Researcher: The target is the LytTr DNA-binding region from Cyanophyceae.

Target sequence: MAHWIKINYERNEYLVDLDRLSAFACAPNGRITFWLPDSGTPIIINQQSNPDGYYKVLKYIQNLSDYSLTTSWFRIIYDRSEYIVNLNTVSSFCCSLGRLKFWLPDSSIPIILNKNSDPDNYQKLLDYIECQSGHTLSC

Starting nanobody, numbered sequentially: EVQLVESGGGVVQPGGSLRLSCVASRISSRSVFMAWYRQTPGNQRDWLATIAYEGNGVYADSVKGRFTVSRDNAKNTVYLQMNSLRPEDTALYYCRDFFGTYWGQGTLVTVSS

Predicted structure:
């Protein structure tokens, strides 16, 4: 299924299928960033500049996390921002010395989970990787 | 484990006011977005408002102008100020980590004369 929305951004009209996105980054001030899959172009929305688009994106993300949440969408708090990532779109993971790292697919932004500072997400991600790949990372 | 505890519900006459509180713990205390919902028997939960960690609230049309969401991050607490209450506002009220999946027990608000 597709979930198309129309967004006016920086003097352009974008038509975006939200089902094709791989990550949302939510800043503490409520700004939401997503990246277009084909170009990596960041779209940064907030309530003031795009109230209808902002509401639609918020509701879309909430539906991912509600009663129909899939196991592939992970919420990760990193560097004071909240990332909602579809791990099915992440194709590589790196770890060493208690640090587990991956990159957001379209932006190449690195996310680093430290065993000591975020042990729950660290272990959740290791379990996901083992379940999906059949391999165990020994970090 | 308990992540969210709602409180502040009660019985109030039409036109009255109540302030609901929601104390968040664990990962929910660090959430960027927190939200309020309400539910009447036999119906799905209705979204009411969402608030960012450092931002303003976004409201459903049914409560805009009457309800105000706020948060005190030092206390890990989100509030819902409800004014000009009507009998149709009678419901069980829930707060939620907007991106979370956990539902607490809620707090009951009854608006009747």
């Amino acid at each position: 299924m597709a979930h198309w929305i129309k967004i006016n951004y920086e003097r352009n009209e974008y038509l975006v299928d939200l089902d094709r996105l791989s990550a949302f980054a939510c800043a503490p001030n409520g700004r939401i960033t997503f990246w277009l899959p084909d170009s990596g172009t960041p779209i940064i929305i907030n309530q003031q500049s795009n109230p209808d688009g902002y509401y639609k994106v918020l509701k879309y993300i909430q539906n991912l996390s509600d009663y129909s949440l899939t196991t592939s969408w992970f919420r990760i708090i990193y560097d004071r921002s909240e990332y909602i990532v579809n791990l099915n779109t992440v194709s590589s993971f790196c770890c060493s010395l208690g640090r587990l790292k991956f990159w957001l697919p379209d932006s190449s932004i690195p996310i680093i989970l430290n065993k000591n500072s975020d042990p729950d997400n660290y272990q959740k991600l290791l379990d996901y990787i083992e379940c999906q790949s059949g391999h165990t990372l020994s970090c | 484990e308990v992540q969210l505890v709602e409180s502040g519900g009660g019985v109030v006459q039409p036109g009255g006011s109540l302030r609901l509180s929601c104390v968040a713990s664990r990962i929910s205390s660090r959430s960027v977005f927190m939200a309020w919902y309400r539910q009447t028997p036999g119906n799905q939960r209705d979204w009411l408002a969402t608030i960012a960690y450092e931002g303003n609230g976004v409201y459903a049309d049914s409560v805009k102008g009457r309800f105000t969401v706020s948060r005190d991050n030092a206390k890990n607490t989100v509030y819902l100020q409800m004014n000009s209450l009507r009998p149709e506002d009678t419901a069980l009220y829930y707060c939620r980590d907007f991106f979370g999946t956990y539902w607490g027990q809620g707090t009951l608000v009854t608006v009747s004369s």

Modeller: Every structure and effect on binding described here comes from computation, not experiment.

Researcher: The first round makes S31T in the binder's CDR1 and V58P in CDR2. S31 grazes target R75, I77 and E82, and V58 rests against target Q47. Does the pair do anything to binding?

Modeller: Not really, it's predicted to be neutral. Proline additionally reaches target Y54 and L58, while binder V32 leaves target C26, perhaps an even trade. The starting sequence remains the working design.

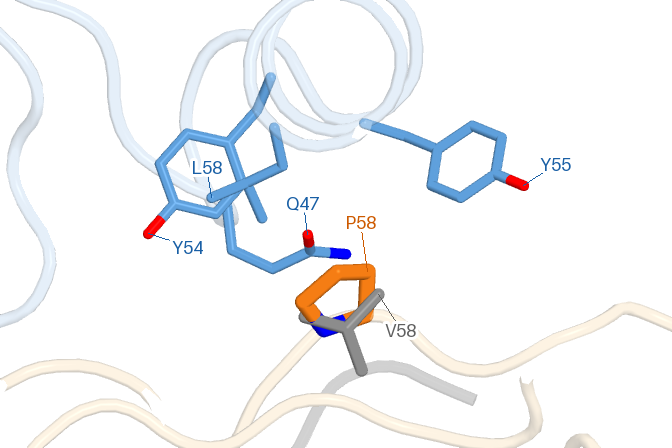
V58P beside target Q47, Y54, Y55 and L58, with the old side chain gray, the new one orange and target residues blue. Each close-up shows one of several predicted models, with close polar atoms joined by dashes; the discussion ignores those that don't recur across predictions.

Researcher: E54S and V58S replace a glutamate that touches target P28 and salt-bridges R80, and the valine against target Q47. Suppose I claim this binds better.

Modeller: I disagree; predicted binding is far worse. No reliable pose emerges, so lost charge pairing and lost packing are only possible explanations.

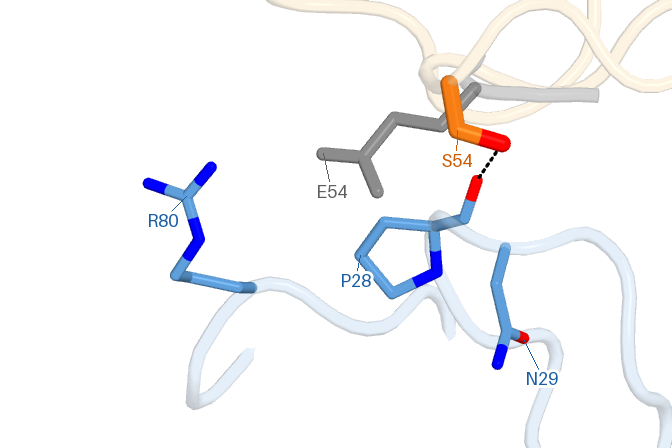
E54S near target P28, N29 and R80.

Researcher: In CDR3, D97 pairs with target R75 but sits near the like-charged target E82. What's the outcome of D97N?

Modeller: No meaningful predicted shift. Asparagine makes no lasting contact. Losing attraction and repulsion together may cancel out.

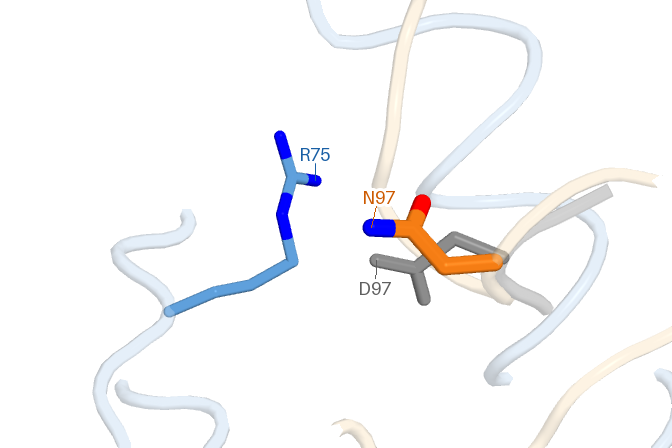
D97N beside target R75.

Researcher: Binder Y53 lies against target P28, and their backbones hydrogen-bond. Does Y53F bring stronger binding?

Modeller: No, modelled binding matches the working design. Both contacts survive, suggesting the hydroxyl contributes little.

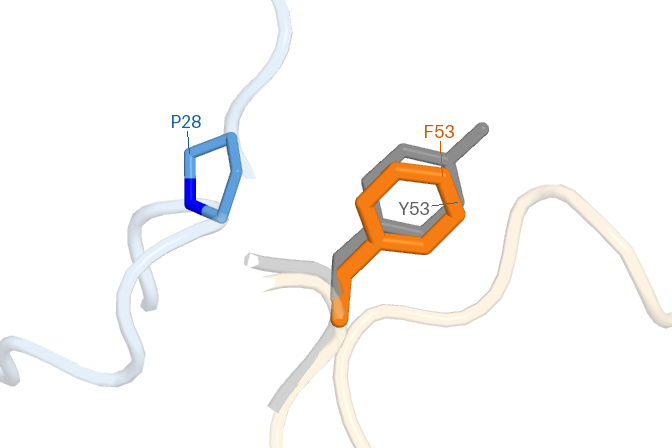
Y53F beside target P28.

Researcher: Binder V32 contacts target C26, A27 and E82, with a backbone hydrogen bond to E82. G55 skims target P28 and N29. Is binding gained or reduced with V32L and G55A?

Modeller: Gained, in the prediction, and both enter the working design. Leucine sits against target S81 and E82, alanine also brushes target G30, and binder E54 loses its salt bridge. These contacts don't clearly explain the gain, and neither mutation can be credited alone.

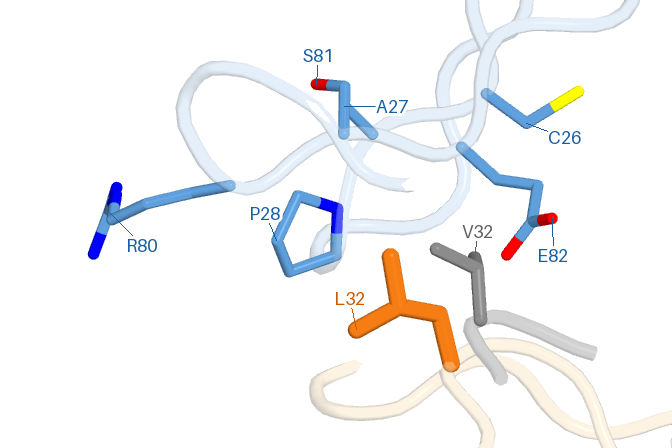
V32L among target C26, A27, S81 and E82.

Researcher: Binder F33 now touches target C26, G30 and L58. How does F33Y compare with the working design in affinity?

Modeller: It's predicted to outperform it, and is kept. Tyrosine lies against target C26 and A27 and hydrogen-bonds to the A27 backbone. The added hydroxyl probably anchors the ring to this strand.

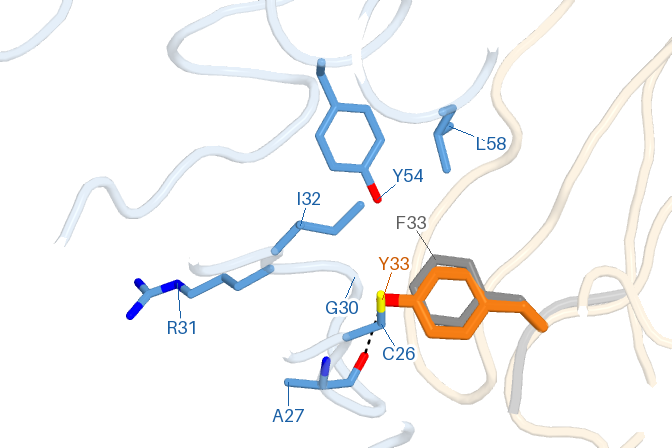
F33Y among target C26, A27, G30 and L58.

Researcher: Binder A52 brushes target A27, P28 and G30, and N56 grazes target Q48. F99 nestles among target C26, I61, R75, E82 and I84. Do A52L, N56T and F99W affect binding?

Modeller: Yes, they're predicted to weaken it greatly, leaving no trustworthy pose. Leucine or tryptophan may be too bulky, but the three effects can't be separated.

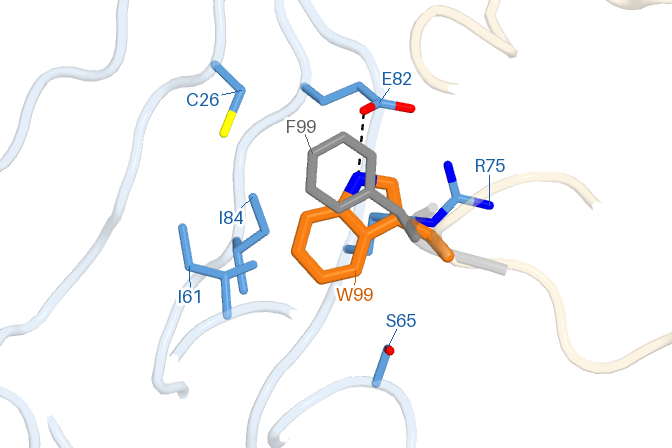
F99W among target C26, I61, R75, E82 and I84.

Researcher: Binder D97 still pairs with target R75, and T101 skims target S65. Would you agree that D97K with T101S makes a better binder?

Modeller: No, computed binding is far worse. Serine meets target D66, while lysine loses the salt bridge and only grazes target E82. Since D97N was tolerated, a positive charge near R75 is a likelier cause than the missing bridge, though T101S may contribute.

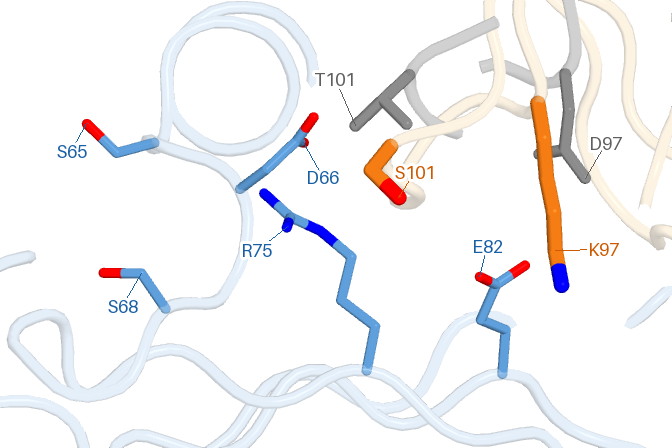
T101S and D97K near target S65, D66, R75 and E82.

Researcher: Binder G100 lightly touches target S65 and R75. What comes of G100Y?

Modeller: No real change in predicted binding, so it isn't kept. Tyrosine lies against target R75 and E82 and hydrogen-bonds to E82, but binder D97 loses its salt bridge, possibly offsetting that.

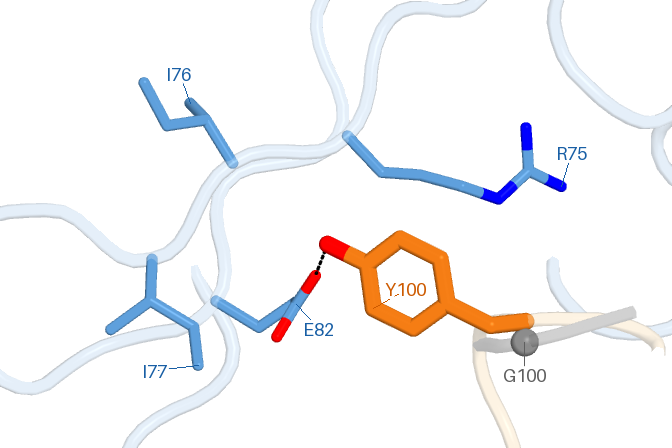
G100Y beside target R75, I76, I77 and E82.

Researcher: Binder Y59 just reaches target Y55. Does Y59I strengthen binding?

Modeller: No, it's predicted to match the working design, which stays. Isoleucine's contact is equally faint, and extra packing by binder W47, T50 and V58 on the target helix brings no evident benefit.

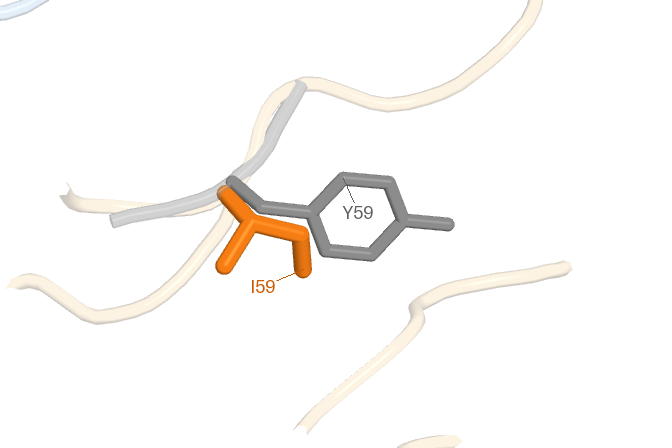
Y59I, with no target residue close enough to draw.

Researcher: Binder Y33 holds target C26 and A27. Is binding gained or reduced with Y33L?

Modeller: Sharply reduced, by prediction. Leucine touches target L58 instead, and the hydrogen bond to A27 disappears. Lacking both ring and hydroxyl, it apparently can't hold the strand.

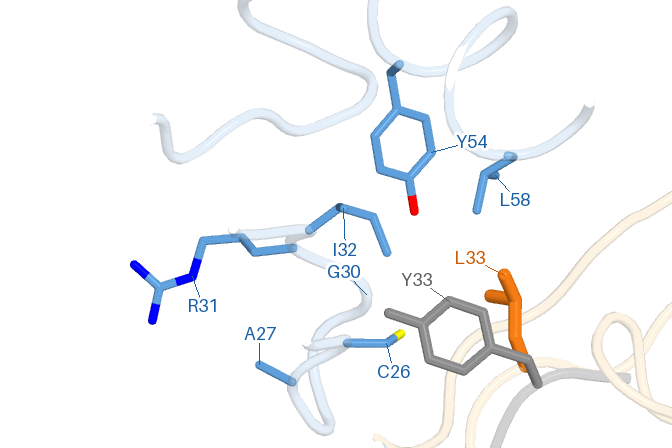
Y33L among target C26, A27 and L58.

Researcher: Y33K replaces that same tyrosine, and G57R replaces a binder glycine with no stable contact. How does their affinity compare?

Modeller: It's predicted to fall far short of the working design, without a dependable pose. Burying charge at position 33 could be costly, though the arginine may also interfere.

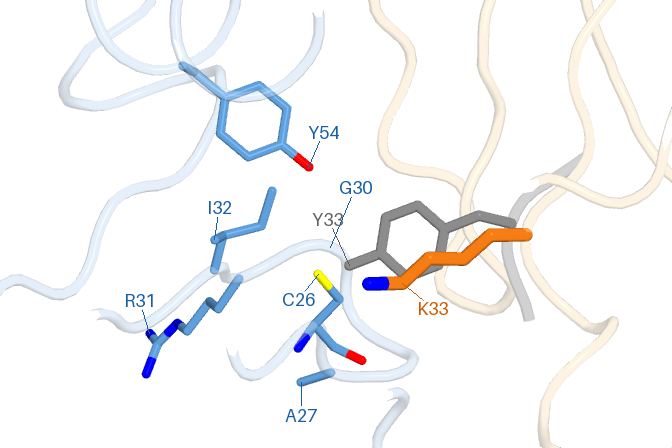
Y33K laid onto the earlier design's pose, near target C26, A27 and G30.

Researcher: Y33D again changes the residue on target C26 and A27, while V58P changes one now touching target Q47, Y54 and L58. Do they alter binding?

Modeller: Yes, modelled binding weakens severely, and the pose is uncertain. V58P was tolerated in the first round, so suspicion falls on the short, charged aspartate.

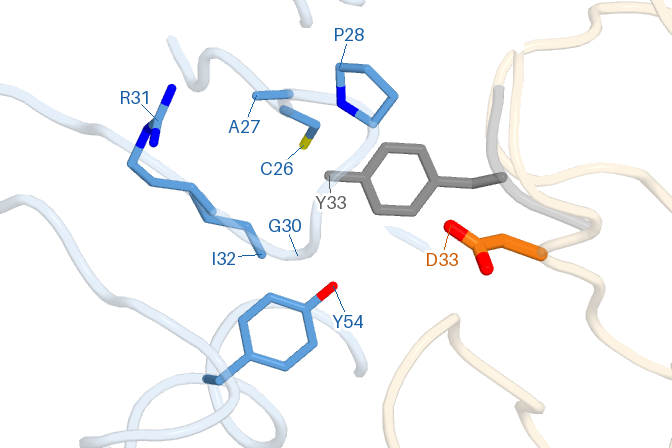
Y33D near target C26, A27, P28 and G30.

Researcher: Binder E54 touches target P28 and bonds to its backbone, and F98 leans on target L58, I61 and Q62. Say I claim E54Y with F98T binds better.

Modeller: I disagree; it's computed to be about equal. The P28 contacts persist, as a backbone bond needs no particular side chain. Threonine retains only Q62, but binder T50 and F99 pick up target L58, perhaps compensating.

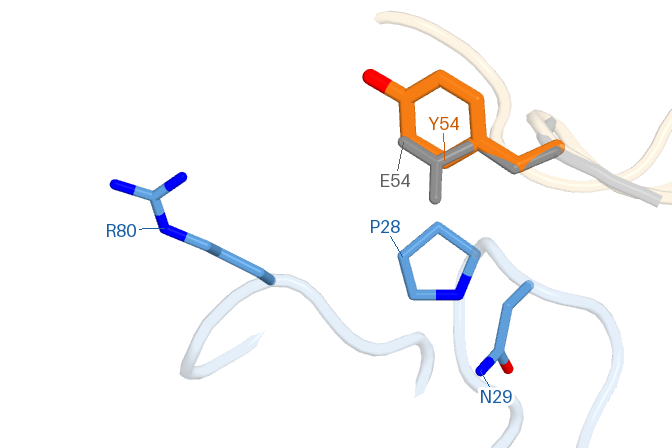
E54Y near target P28, N29 and R80.

Researcher: Binder F99 sits among target C26, I61, R75, E82 and I84. What's the result of F99H?

Modeller: A reduction in predicted binding. Histidine keeps only R75, and binder D97 loses its salt bridge. The smaller, more polar ring probably suits this largely hydrophobic pocket poorly.

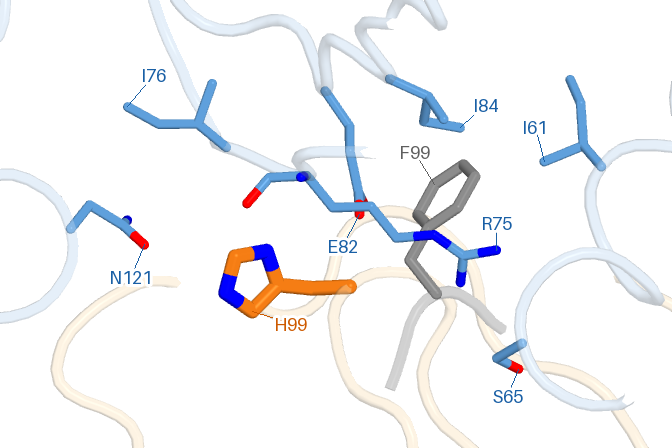
F99H among target I61, R75, E82 and I84.

Researcher: Binder E54 lies on target P28, G57 has no settled partner, and T101 skims target S65. Do E54V, G57T and T101N bring stronger binding?

Modeller: No, predicted binding weakens greatly. Valine keeps P28 and adds target N29, threonine brushes target Q47, and asparagine grazes target S65, D66 and S68. Binder Y33 trades packing on target A27 for L58, which may matter, but the contacts don't explain so large a drop.

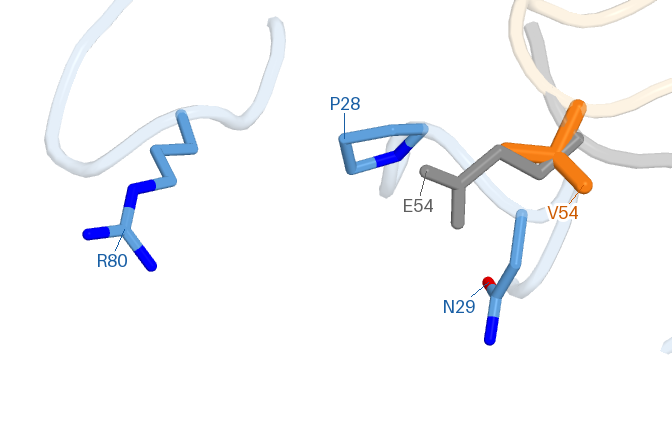
E54V near target P28, N29 and R80.

Researcher: Binder T50 has no steady partner, Y59 grazes target Y55, and G100 skims target S65 and R75. Is binding gained or reduced with T50V, Y59I and G100Y?

Modeller: Gained, as modelled, and all three join the working design. Valine meets target L58, isoleucine still grazes Y55, and tyrosine again engages R75 and E82 at the expense of binder D97's salt bridge. Y59I and G100Y were each neutral alone, suggesting that valine's hydrophobic contact, or the combination, makes the difference.

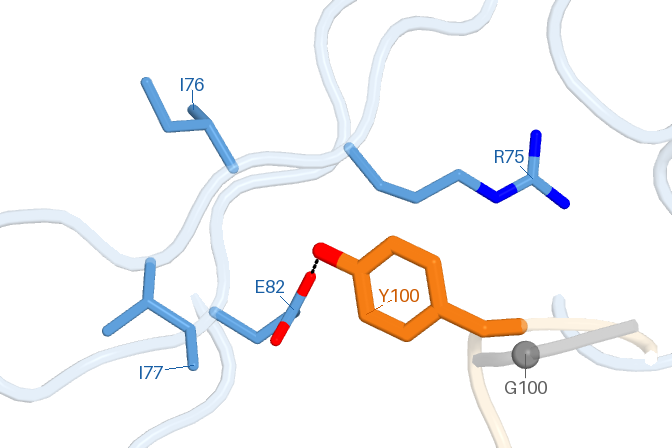
G100Y beside target R75, I76, I77 and E82.

Researcher: Binder E54 now meets target P28 and N29, F98 covers target L58, I61 and Q62, and F99 contacts target C26, I61, E82 and I84. How does the E54L, F98Y and F99K variant compare?

Modeller: Its predicted affinity falls far below the working design's, with no credible pose. Lysine in the hydrophobic pocket is a plausible cause, consistent with F99H, but isn't isolated.

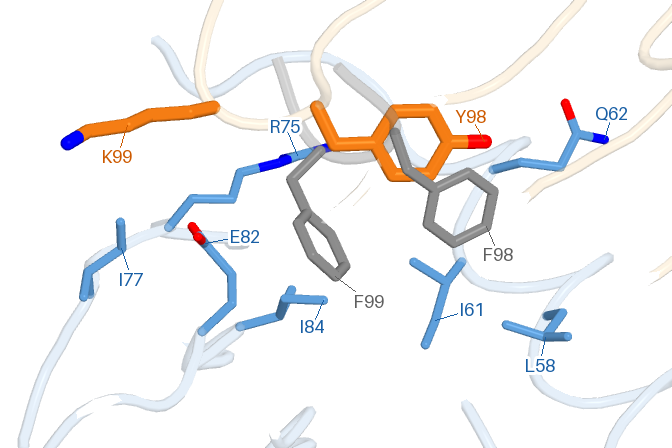
F99K and F98Y laid onto the earlier design's pose, near target L58, I61, Q62 and I84.

Researcher: Which design is best overall?

Modeller: The one carrying V32L, F33Y, T50V, G55A, Y59I and G100Y. It's predicted to bind far better than the start, with a confidently modelled interface.

Final sequence: EVQLVESGGGVVQPGGSLRLSCVASRISSRSLYMAWYRQTPGNQRDWLAVIAYEANGVIADSVKGRFTVSRDNAKNTVYLQMNSLRPEDTALYYCRDFFYTYWGQGTLVTVSS

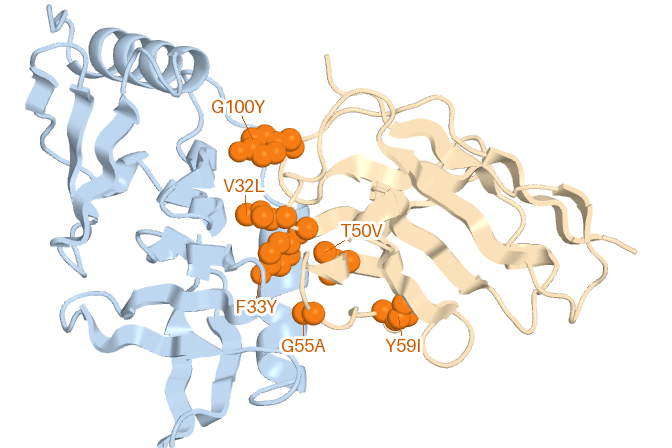
The final complex, with the target pale blue, the binder pale orange and side chains that differ from the start as orange spheres.

Researcher: What does this target want from a binder?

Modeller: The predictions favor two aromatic anchors: tyrosine at binder position 33, hydrogen-bonding to the target A27 backbone, and phenylalanine at 99, against target C26, I61 and I84. Hydrophobic binder residues W47, V50, V58 and F98 cover the helix around target L58, although threonine at 98 is tolerated alongside E54Y. Binder L32 and Y100 meet target E82, while positions 53 and 54 hold target P28 through their backbones and allow some side-chain variety.

They disfavor leucine at 33 and histidine at 99. Less certainly, because those mutations come in combinations, they argue against charge at 33, lysine at 97, and lysine or tryptophan at 99. The salt bridges to target R75 and R80 appear dispensable.